The target is a WYL domain-containing protein from Bacillales, and the sequence used here may be just one domain of it. The binder, a 91-residue minibinder, sits on a site made mostly of β-strands, with a contribution from the target's N-terminal loop.

Target sequence: MSPVNIEKYVGRKAEIIYQDSKGNFTKRRVSVYSVRDGQVRVLDWGKKSFRTLKEERILSALPFVGRTG

Starting binder: NSSPAEQAQYSKDLSVMLDLIDFNLARLDRLKHLDPLFEIFMKQLRAIKKEVQDLAAEKEISKADVKRLGKKLVKKVAQIARRIAIVKAAQ

Predicted structure:
Amino acid sequence: MSPVNIEKYVGRKAEIIYQDSKGNFTKRRVSVYSVRDGQVRVLDWGKKSFRTLKEERILSALPFVGRTG
Amino acid sequence: NSSPAEQAQYSKDLSVMLDLIDFNLARLDRLKHLDPLFEIFMKQLRAIKKEVQDLAAEKEISKADVKRLGKKLVKKVAQIARRIAIVKAAQ
Repeated sequence: MSPVNIEKYVGRKAEIIYQDSKGNFTKRRVSVYSVRDGQVRVLDWGKKSFRTLKEERILSALPFVGRTG
Repeated sequence: NSSPAEQAQYSKDLSVMLDLIDFNLARLDRLKHLDPLFEIFMKQLRAIKKEVQDLAAEKEISKADVKRLGKKLVKKVAQIARRIAIVKAAQ
């Protein structure tokens, strides 16, 4: 059971709270590309790279309207 | 005591945990009329919030305490999500 419905953010931007494998809580701004088999493909804005996140580790999700400068 | 960088990381983790608690409190507040268990969850989250706030105010933050509260919060968040799913499926 996923804590949040991240699927509604596919094609959109979200600010998420993610628990990494070390147990640390991070707030990340991401563009969500796909959700498949419990895996979420994102572009992480802070790291400027694509990441595959575990859906069950995404603990909250809120829409964000990022300034693109 | 631990390094300043380690203390800053612990403080940051606790701050993110507070945001997660507030997210779930707002979520439950919108749904509390659907199931009396939701108000019980909110009270439990407020208690965890106080524990996190108290730890964040410590002169030196214990890594073990951050991990313990993090696990406690994750377990509660999972419980809340499961109950919300059950209640919504029954609507």

Nothing here is measured at the bench: the structures and the effects of the mutations are all computed predictions.

At the start, the binder's helix 1 lies on the strands. Binder D13 meets target N24, while binder V16, M17 and L20 together cover target I17, F25, T26 and L59. Binder D19 pairs with target K27, and binder F23 and R27 reach target L62 and P3, respectively. Helix 3 adds contacts with target F25, P3 and M1. Each variant is built on, and compared with, the working design, meaning the best one so far.

## Variant 1: A81E and R82I

The predicted verdict on A81E with R82I is greatly reduced binding. In the working design, these helix 3 residues rest on the target's N-terminal loop, the alanine on P3 and the arginine on M1. The variant cannot be placed reliably, so there are no new contacts to read. A glutamate may fit poorly where a methyl group meets proline, but either mutation could be responsible.

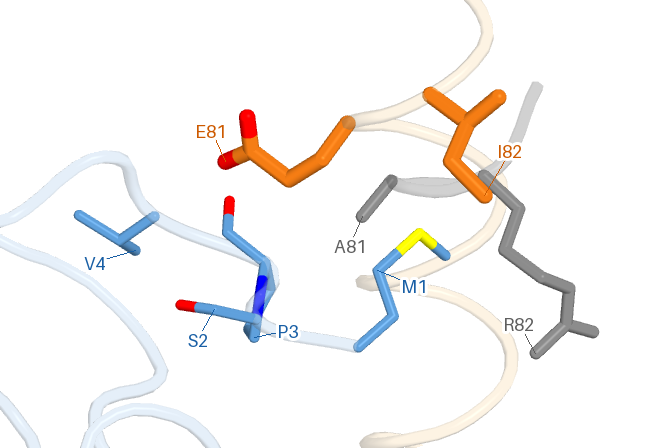
A81E and R82I beside target M1 and P3, with old side chains in gray, new ones in orange and target residues in blue. The close-ups each come from a single predicted structure, whose polar contacts are dashed; the text follows the consensus of the predictions, so the two can differ.

## Variant 2: D19Y and R27Y

Here D19Y and R27Y are modeled together, and they appear to impair binding. Binder Y19 lies against target I17 and K27 but cannot make the aspartate's salt bridge to that lysine. Binder Y27 gives up a hydrogen bond to the backbone of target P3 and finds no lasting partner. The missing charge pair is a plausible cost, though it is not tested alone.

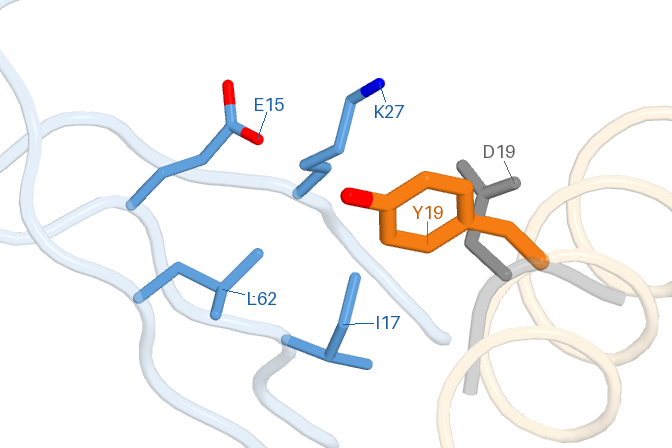
D19Y with target E15, I17, K27 and L62.

## Variant 3: F23I

Per the model, binding after F23I moves upward. The phenylalanine in helix 1 touches target V4, S60 and L62, whereas isoleucine keeps only L62. Binder V74 gains target L59, while binder R27 loses its hydrogen bond and A85 leaves target M1. The contacts alone do not explain the gain, although a smaller side chain may let the helices settle better. F23I is carried forward.

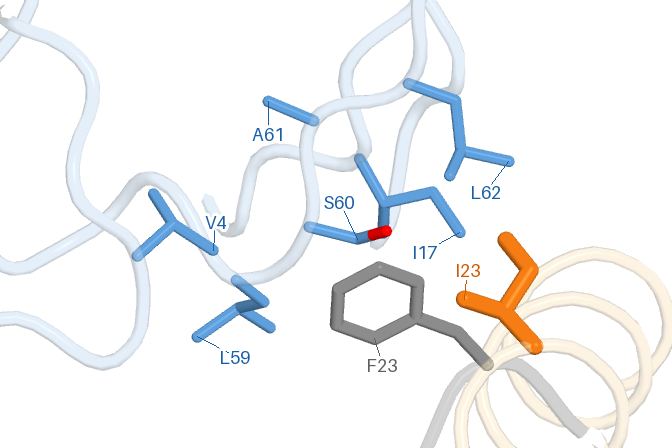
F23I among target V4, L59, S60 and L62.

## Variant 4: V16Q

The V16Q variant's predicted affinity sinks far below that of the working design. The binder's valine sits against target I17, F25 and T26, and with glutamine no dependable arrangement emerges. The likely reason is that a polar amide would have to shed its water against a largely nonpolar surface.

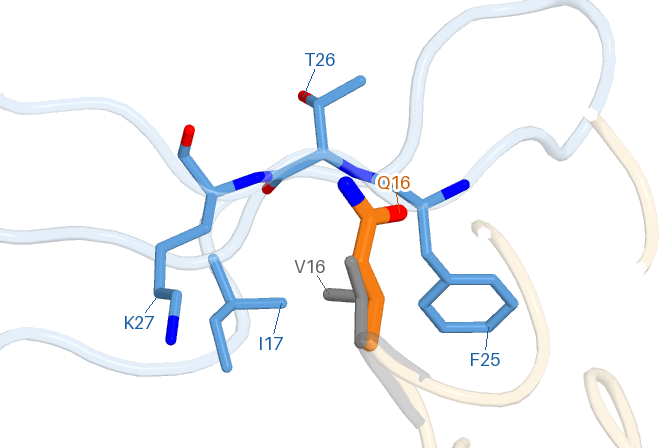
V16Q, overlaid on the earlier design's pose, with target I17, F25 and T26.

## Variant 5: V16I, L37Q and V52L

For V16I, L37Q and V52L together, the computed verdict is improved binding. Binder I16 keeps target I17, F25 and T26 while offering them one more carbon, and binder D13 now leans on target F25. Positions 37 and 52, in helix 2, make no persistent target contact before or after. V16I is the obvious candidate, but effects through the binder's own fold cannot be excluded. All three mutations join the working design.

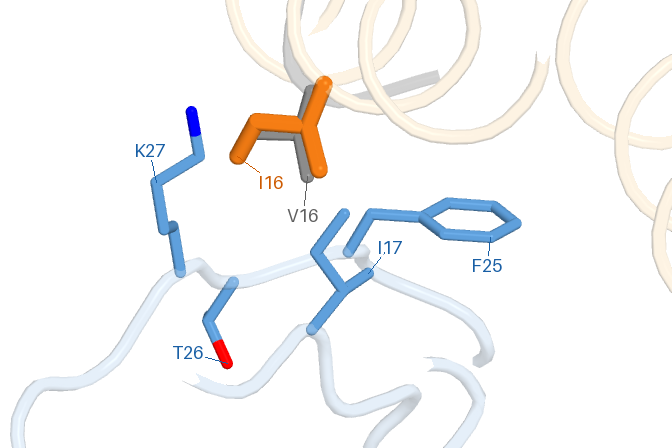
V16I against target I17, F25, T26 and K27.

## Variant 6: D13E

The mutation modeled here is D13E, and it appears to leave binding about the same. Both acids hydrogen-bond to the backbone of target F25, with the longer one resting on target N24 instead of F25. Elsewhere, gains at target K27 and N24 may offset losses at L59 and M1. The working design keeps its aspartate.

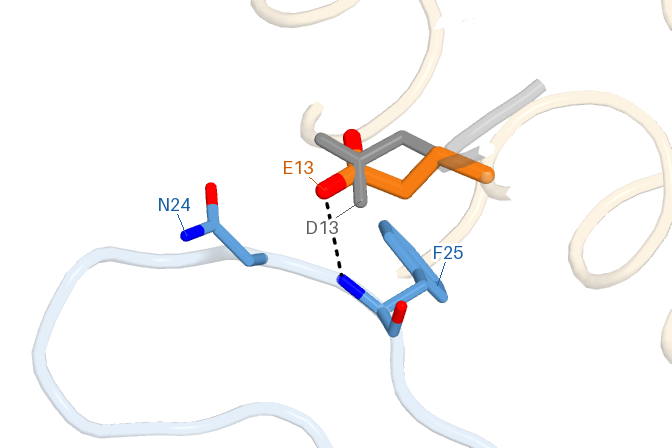
D13E next to target N24 and F25.

## Variant 7: L20W, R27I and V77L

With L20W, R27I and V77L, modeled binding moves sharply downward. Binder L20 nestles against target I17 and L59, whereas binder R27 and V77 only graze the target. The variant has no trustworthy placement. I suspect that tryptophan is too bulky for the leucine's space, but three simultaneous changes leave that open.

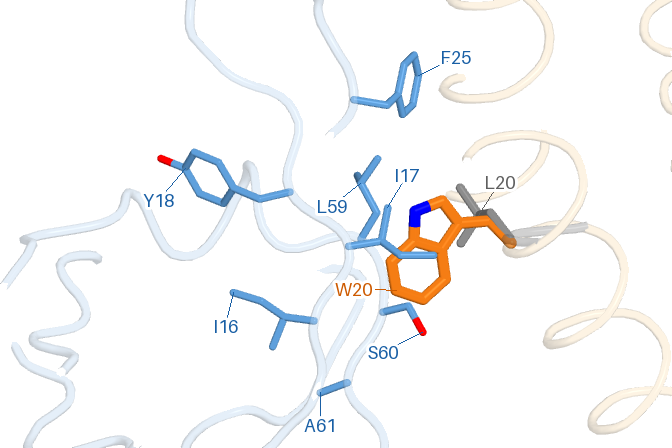
L20W, overlaid on the earlier design's pose, with target I17, F25, L59 and S60.

## Variant 8: L20K, G70D and V74T

The expected affinity of the L20K, G70D and V74T variant falls far below the working design's. Binder L20 and V74 between them cover target I17, F25 and L59, and binder G70 skims F25. All three replacements bring charge or polarity to this hydrophobic patch, which may be why no convincing complex is found.

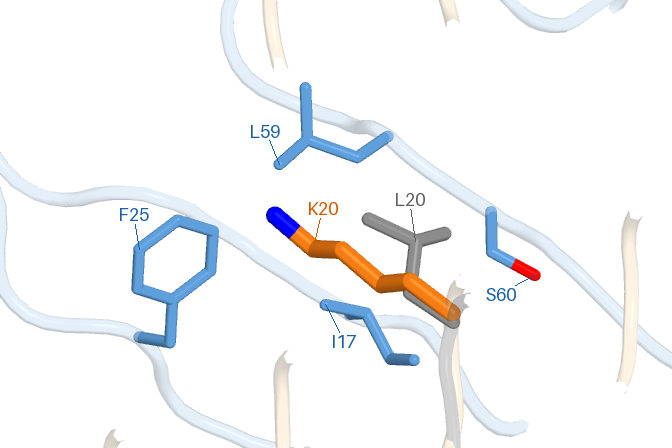
L20K, overlaid on the earlier design's pose, with target I17, F25 and L59.

## Variant 9: D13P, R27K and R82D

The prediction for D13P, R27K and R82D is much reduced binding. Binder P13 loses both the packing and the backbone hydrogen bond with target F25, and proline may also distort helix 1. The new lysine has no stable target contact, and binder D82 only brushes target M1. New contacts from binder I16 and L20 evidently do not compensate.

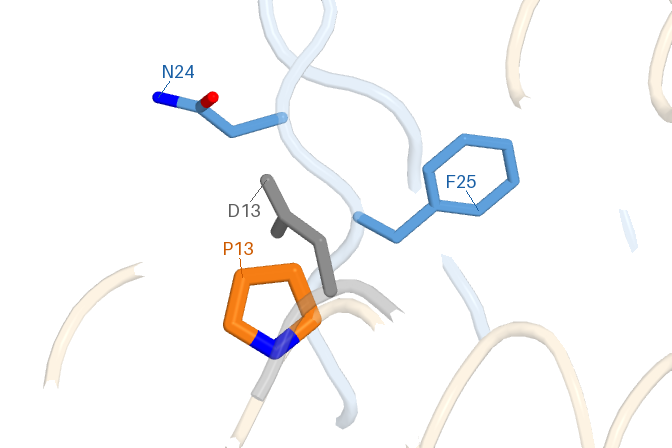
D13P beside target N24 and F25.

## Variant 10: L20R, G70D and R82Q

Modeled together, L20R, G70D and R82Q appear to impair binding severely. The binder now sits differently. Its R20 forms a salt bridge with target E15, hydrogen-bonds to that residue's backbone and to S60, and lies along I17 and L62. Binder D70 pairs with target K27, and position 82 moves from target M1 to F25. These polar contacts look attractive individually, but they seem a poor substitute for the earlier hydrophobic fit.

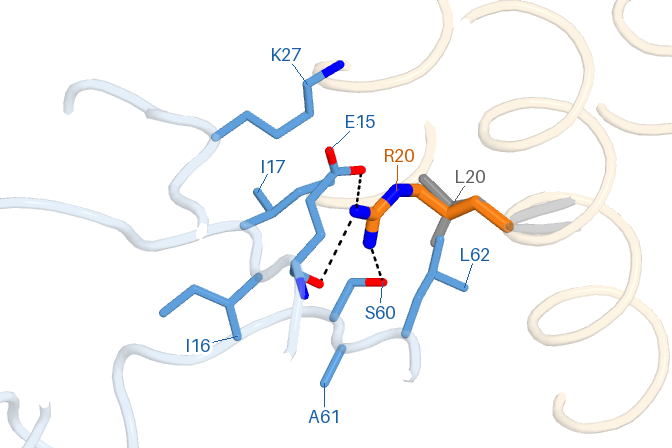
L20R, with the old binder overlaid on the new pose, near target E15, I17, S60 and L62.

## Variant 11: I16K, M17R and L20G

According to the model, binding after I16K, M17R and L20G drops steeply. These three helix 1 residues ordinarily cover target I17, F25, T26 and L59, and the variant finds no well-defined position. Adding two positive charges and deleting a side chain probably dismantles the binder's nonpolar face.

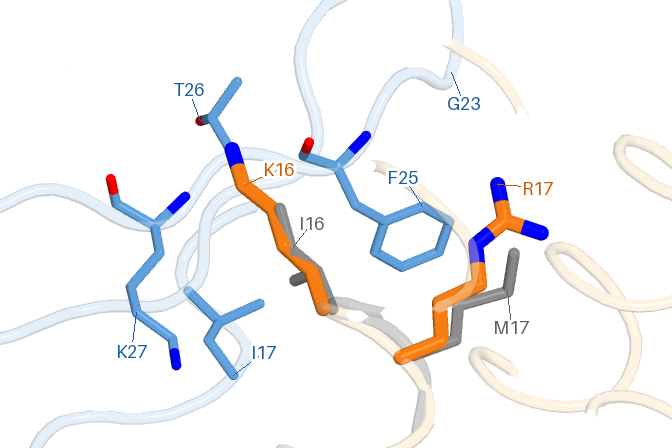
I16K and M17R, overlaid on the earlier design's pose, with target I17, F25, T26 and K27.

## Variant 12: D13N and G70A

With D13N and G70A, predicted affinity rises above that of the working design. Binder N13 keeps the packing and backbone hydrogen bond with target F25 and adds a hydrogen bond to target N24, perhaps because an amide can donate as well as accept. In helix 3, A70 puts a methyl group against target F25, which glycine hardly reached. Either mutation or both may account for the gain, and both are kept.

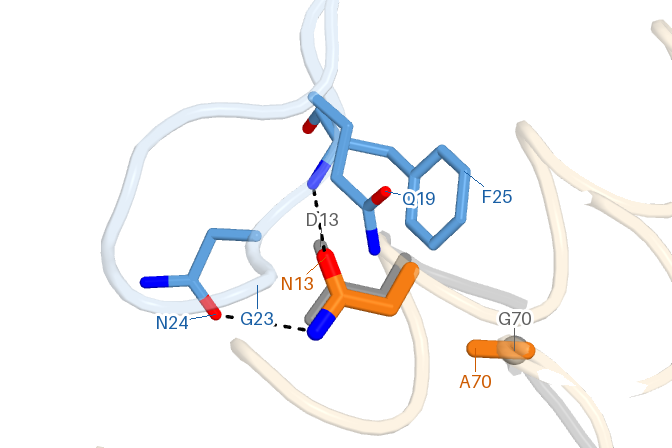
D13N and G70A around target Q19, G23, N24 and F25.

## Variant 13: N13H, D54N and V77T

The modeled verdict on N13H, D54N and V77T is far weaker binding. Binder H13 touches target N24 but makes neither of the asparagine's hydrogen bonds. Binder position 54 remains off the interface, and 77 still only skims target P3 and L59. The lost hydrogen bonds are the most visible explanation, though the other two mutations may contribute.

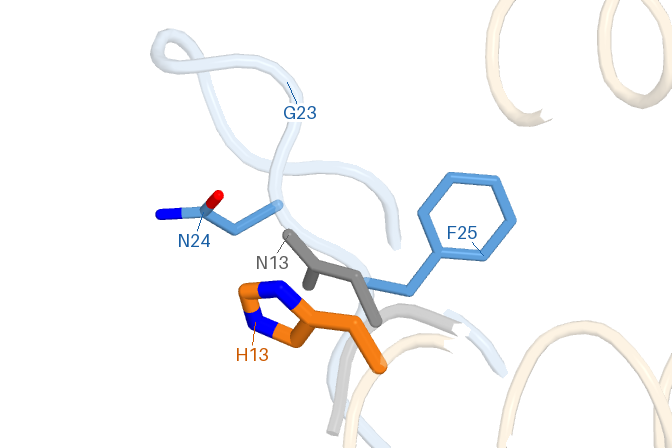
N13H with target G23, N24 and F25.

## Variant 14: I16K, L20G and R82K

This time I16K, L20G and R82K are modeled, and they appear to weaken binding greatly. Of the isoleucine's partners, target I17, F25, T26 and K27, binder K16 retains only F25. Binder G20 scarcely reaches target I17 and L59, and K82 has little hold on target M1. Binder L73 and V77 pick up target L59, apparently without replacing what helix 1 has lost.

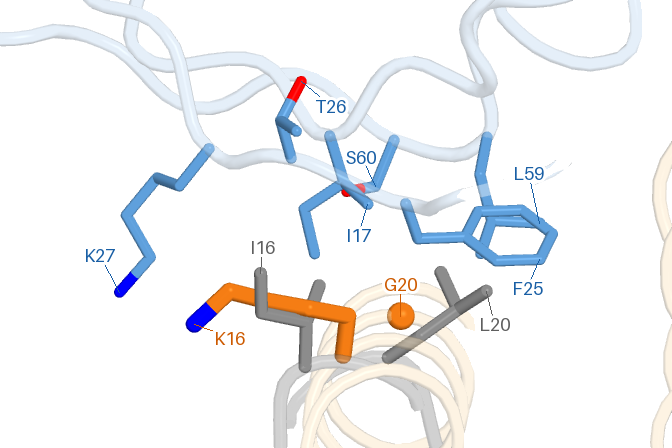
I16K and L20G over target I17, F25, K27 and L59.

## Variant 15: N13L

Computed binding after N13L moves a long way downward. Leucine still lies against target N24 and F25, but its side chain cannot hydrogen-bond to either. Binder Q9 also loses target N24, and binder V74 loses target L59. As a single mutation, this is the cleanest sign that position 13 needs hydrogen bonding as well as contact.

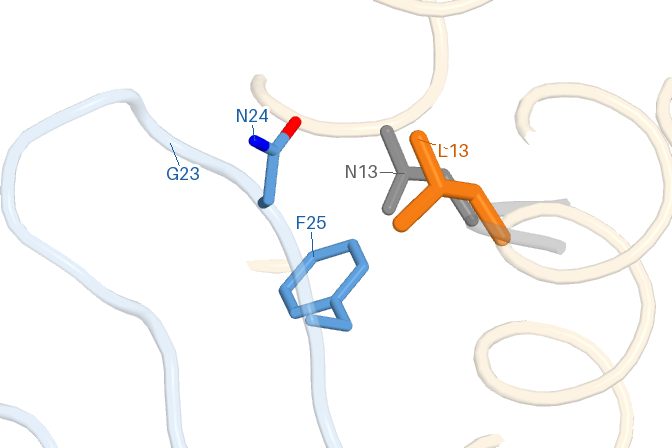
N13L alongside target G23, N24 and F25.

## Variant 16: M17D

The M17D variant's predicted affinity ends up far below the working design's. Binder M17 lays a flexible, nonpolar side chain against target F25, and with aspartate the model cannot settle on a complex. A short, charged side chain presumably both uncovers the aromatic ring and is costly to bury beside it.

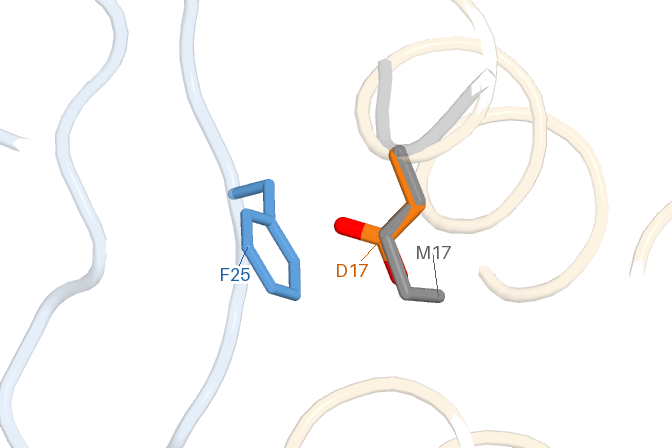
M17D, overlaid on the earlier design's pose, with target F25.

## Variant 17: Q9D, I16V and D19F

For Q9D, I16V and D19F, the predicted verdict is strongly reduced binding. Binder D9 lets go of target N24, and V16 no longer reaches target K27. Binder F19 rests on target I17 and K27 but forfeits the salt bridge. This echoes the earlier tyrosine at position 19, although neither aromatic is tested alone.

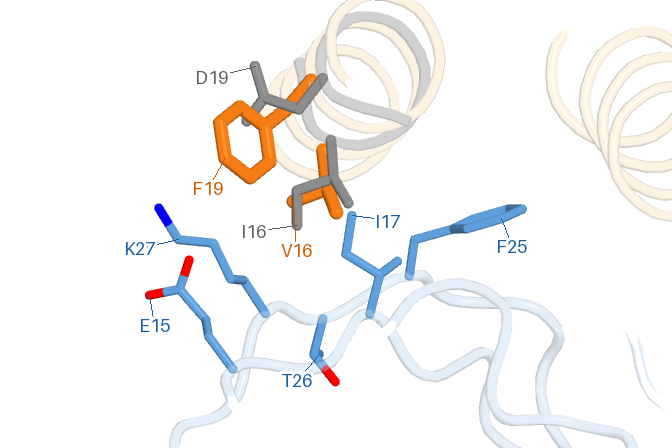
I16V and D19F with target I17, F25, T26 and K27.

## Variant 18: R27E

R27E is modeled by itself, and it appears to leave binding essentially unaffected. The binder's arginine now only grazes target P3, and glutamate makes no regular contact. Tolerance of a charge reversal suggests that this position contributes little in the working design, which retains its arginine.

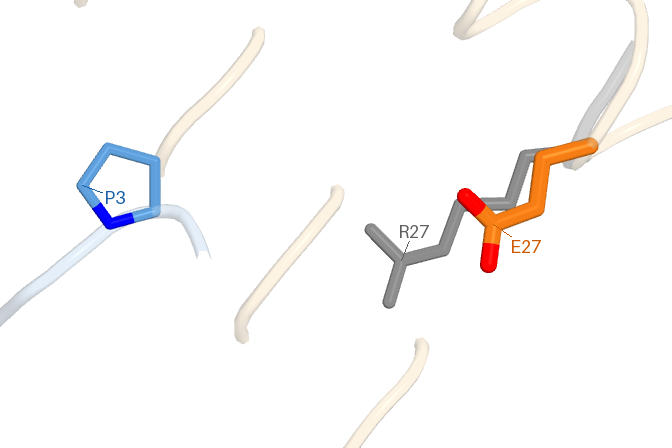
R27E near target P3.

## Variant 19: L20I and R27K

Per the model, binding after L20I and R27K moves downward. Binder I20 keeps target I17 and L59 and adds F25, but binder I23 loses target L62, and the new lysine has no steady partner. Since position 27 tolerates glutamate, the different branching of isoleucine at 20 is the likelier cause. Neither mutation is kept.

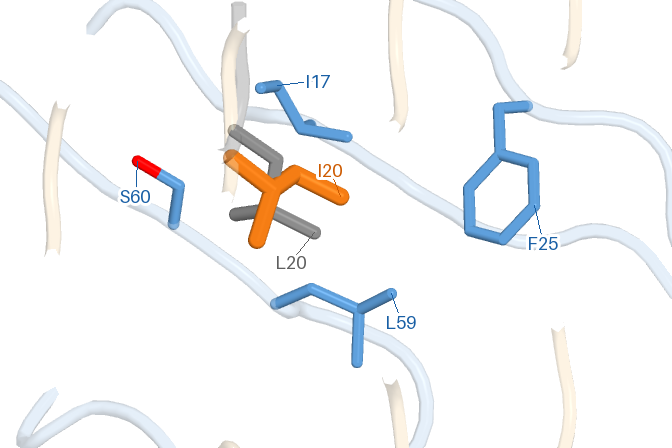
L20I among target I17, F25, L59 and S60.

## The resulting design

The best design overall is variant 12, which carries D13N, V16I, F23I, L37Q, V52L and G70A. It is predicted to bind far better than the starting design, and its interface is modeled with confidence.

Final binder: NSSPAEQAQYSKNLSIMLDLIDINLARLDRLKHLDPQFEIFMKQLRAIKKELQDLAAEKEISKADVKRLAKKLVKKVAQIARRIAIVKAAQ

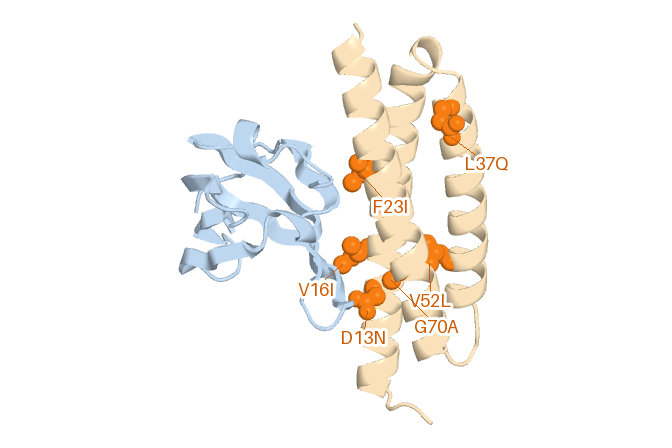
The whole final complex, with the target in pale blue, the binder in pale orange and side chains that differ from the start as orange spheres.

## What this target wants

The predictions favor a closely fitted nonpolar surface over target I17, F25 and L59. The binder supplies it with I16, M17 and L20 from helix 1, supported by A70 and V74 from helix 3. Glutamine at 16 or aspartate at 17 is enough to undo the modeled complex. Every variant replacing L20 also fares worse, whether the substitute is bulky, charged, tiny or differently branched, though always alongside other mutations. At binder position 23, beside target L62, isoleucine is preferred to phenylalanine.

Around that patch, the predictions favor specific polar partners. Binder position 13 does best with a side chain that hydrogen-bonds to the backbone of target F25. Aspartate and glutamate both serve, and asparagine also bonds to target N24, where binder Q9 rests. Aspartate at 19, paired with target K27, looks worth keeping, as do binder A81 and R82 against target P3 and M1, although that evidence comes from combined mutations. Binder position 27 seems permissive.

The changes to avoid, on these predictions, are putting charge or polarity into the hydrophobic center, reshaping the leucine at 20, and trading the hydrogen bonds at 13 for packing alone.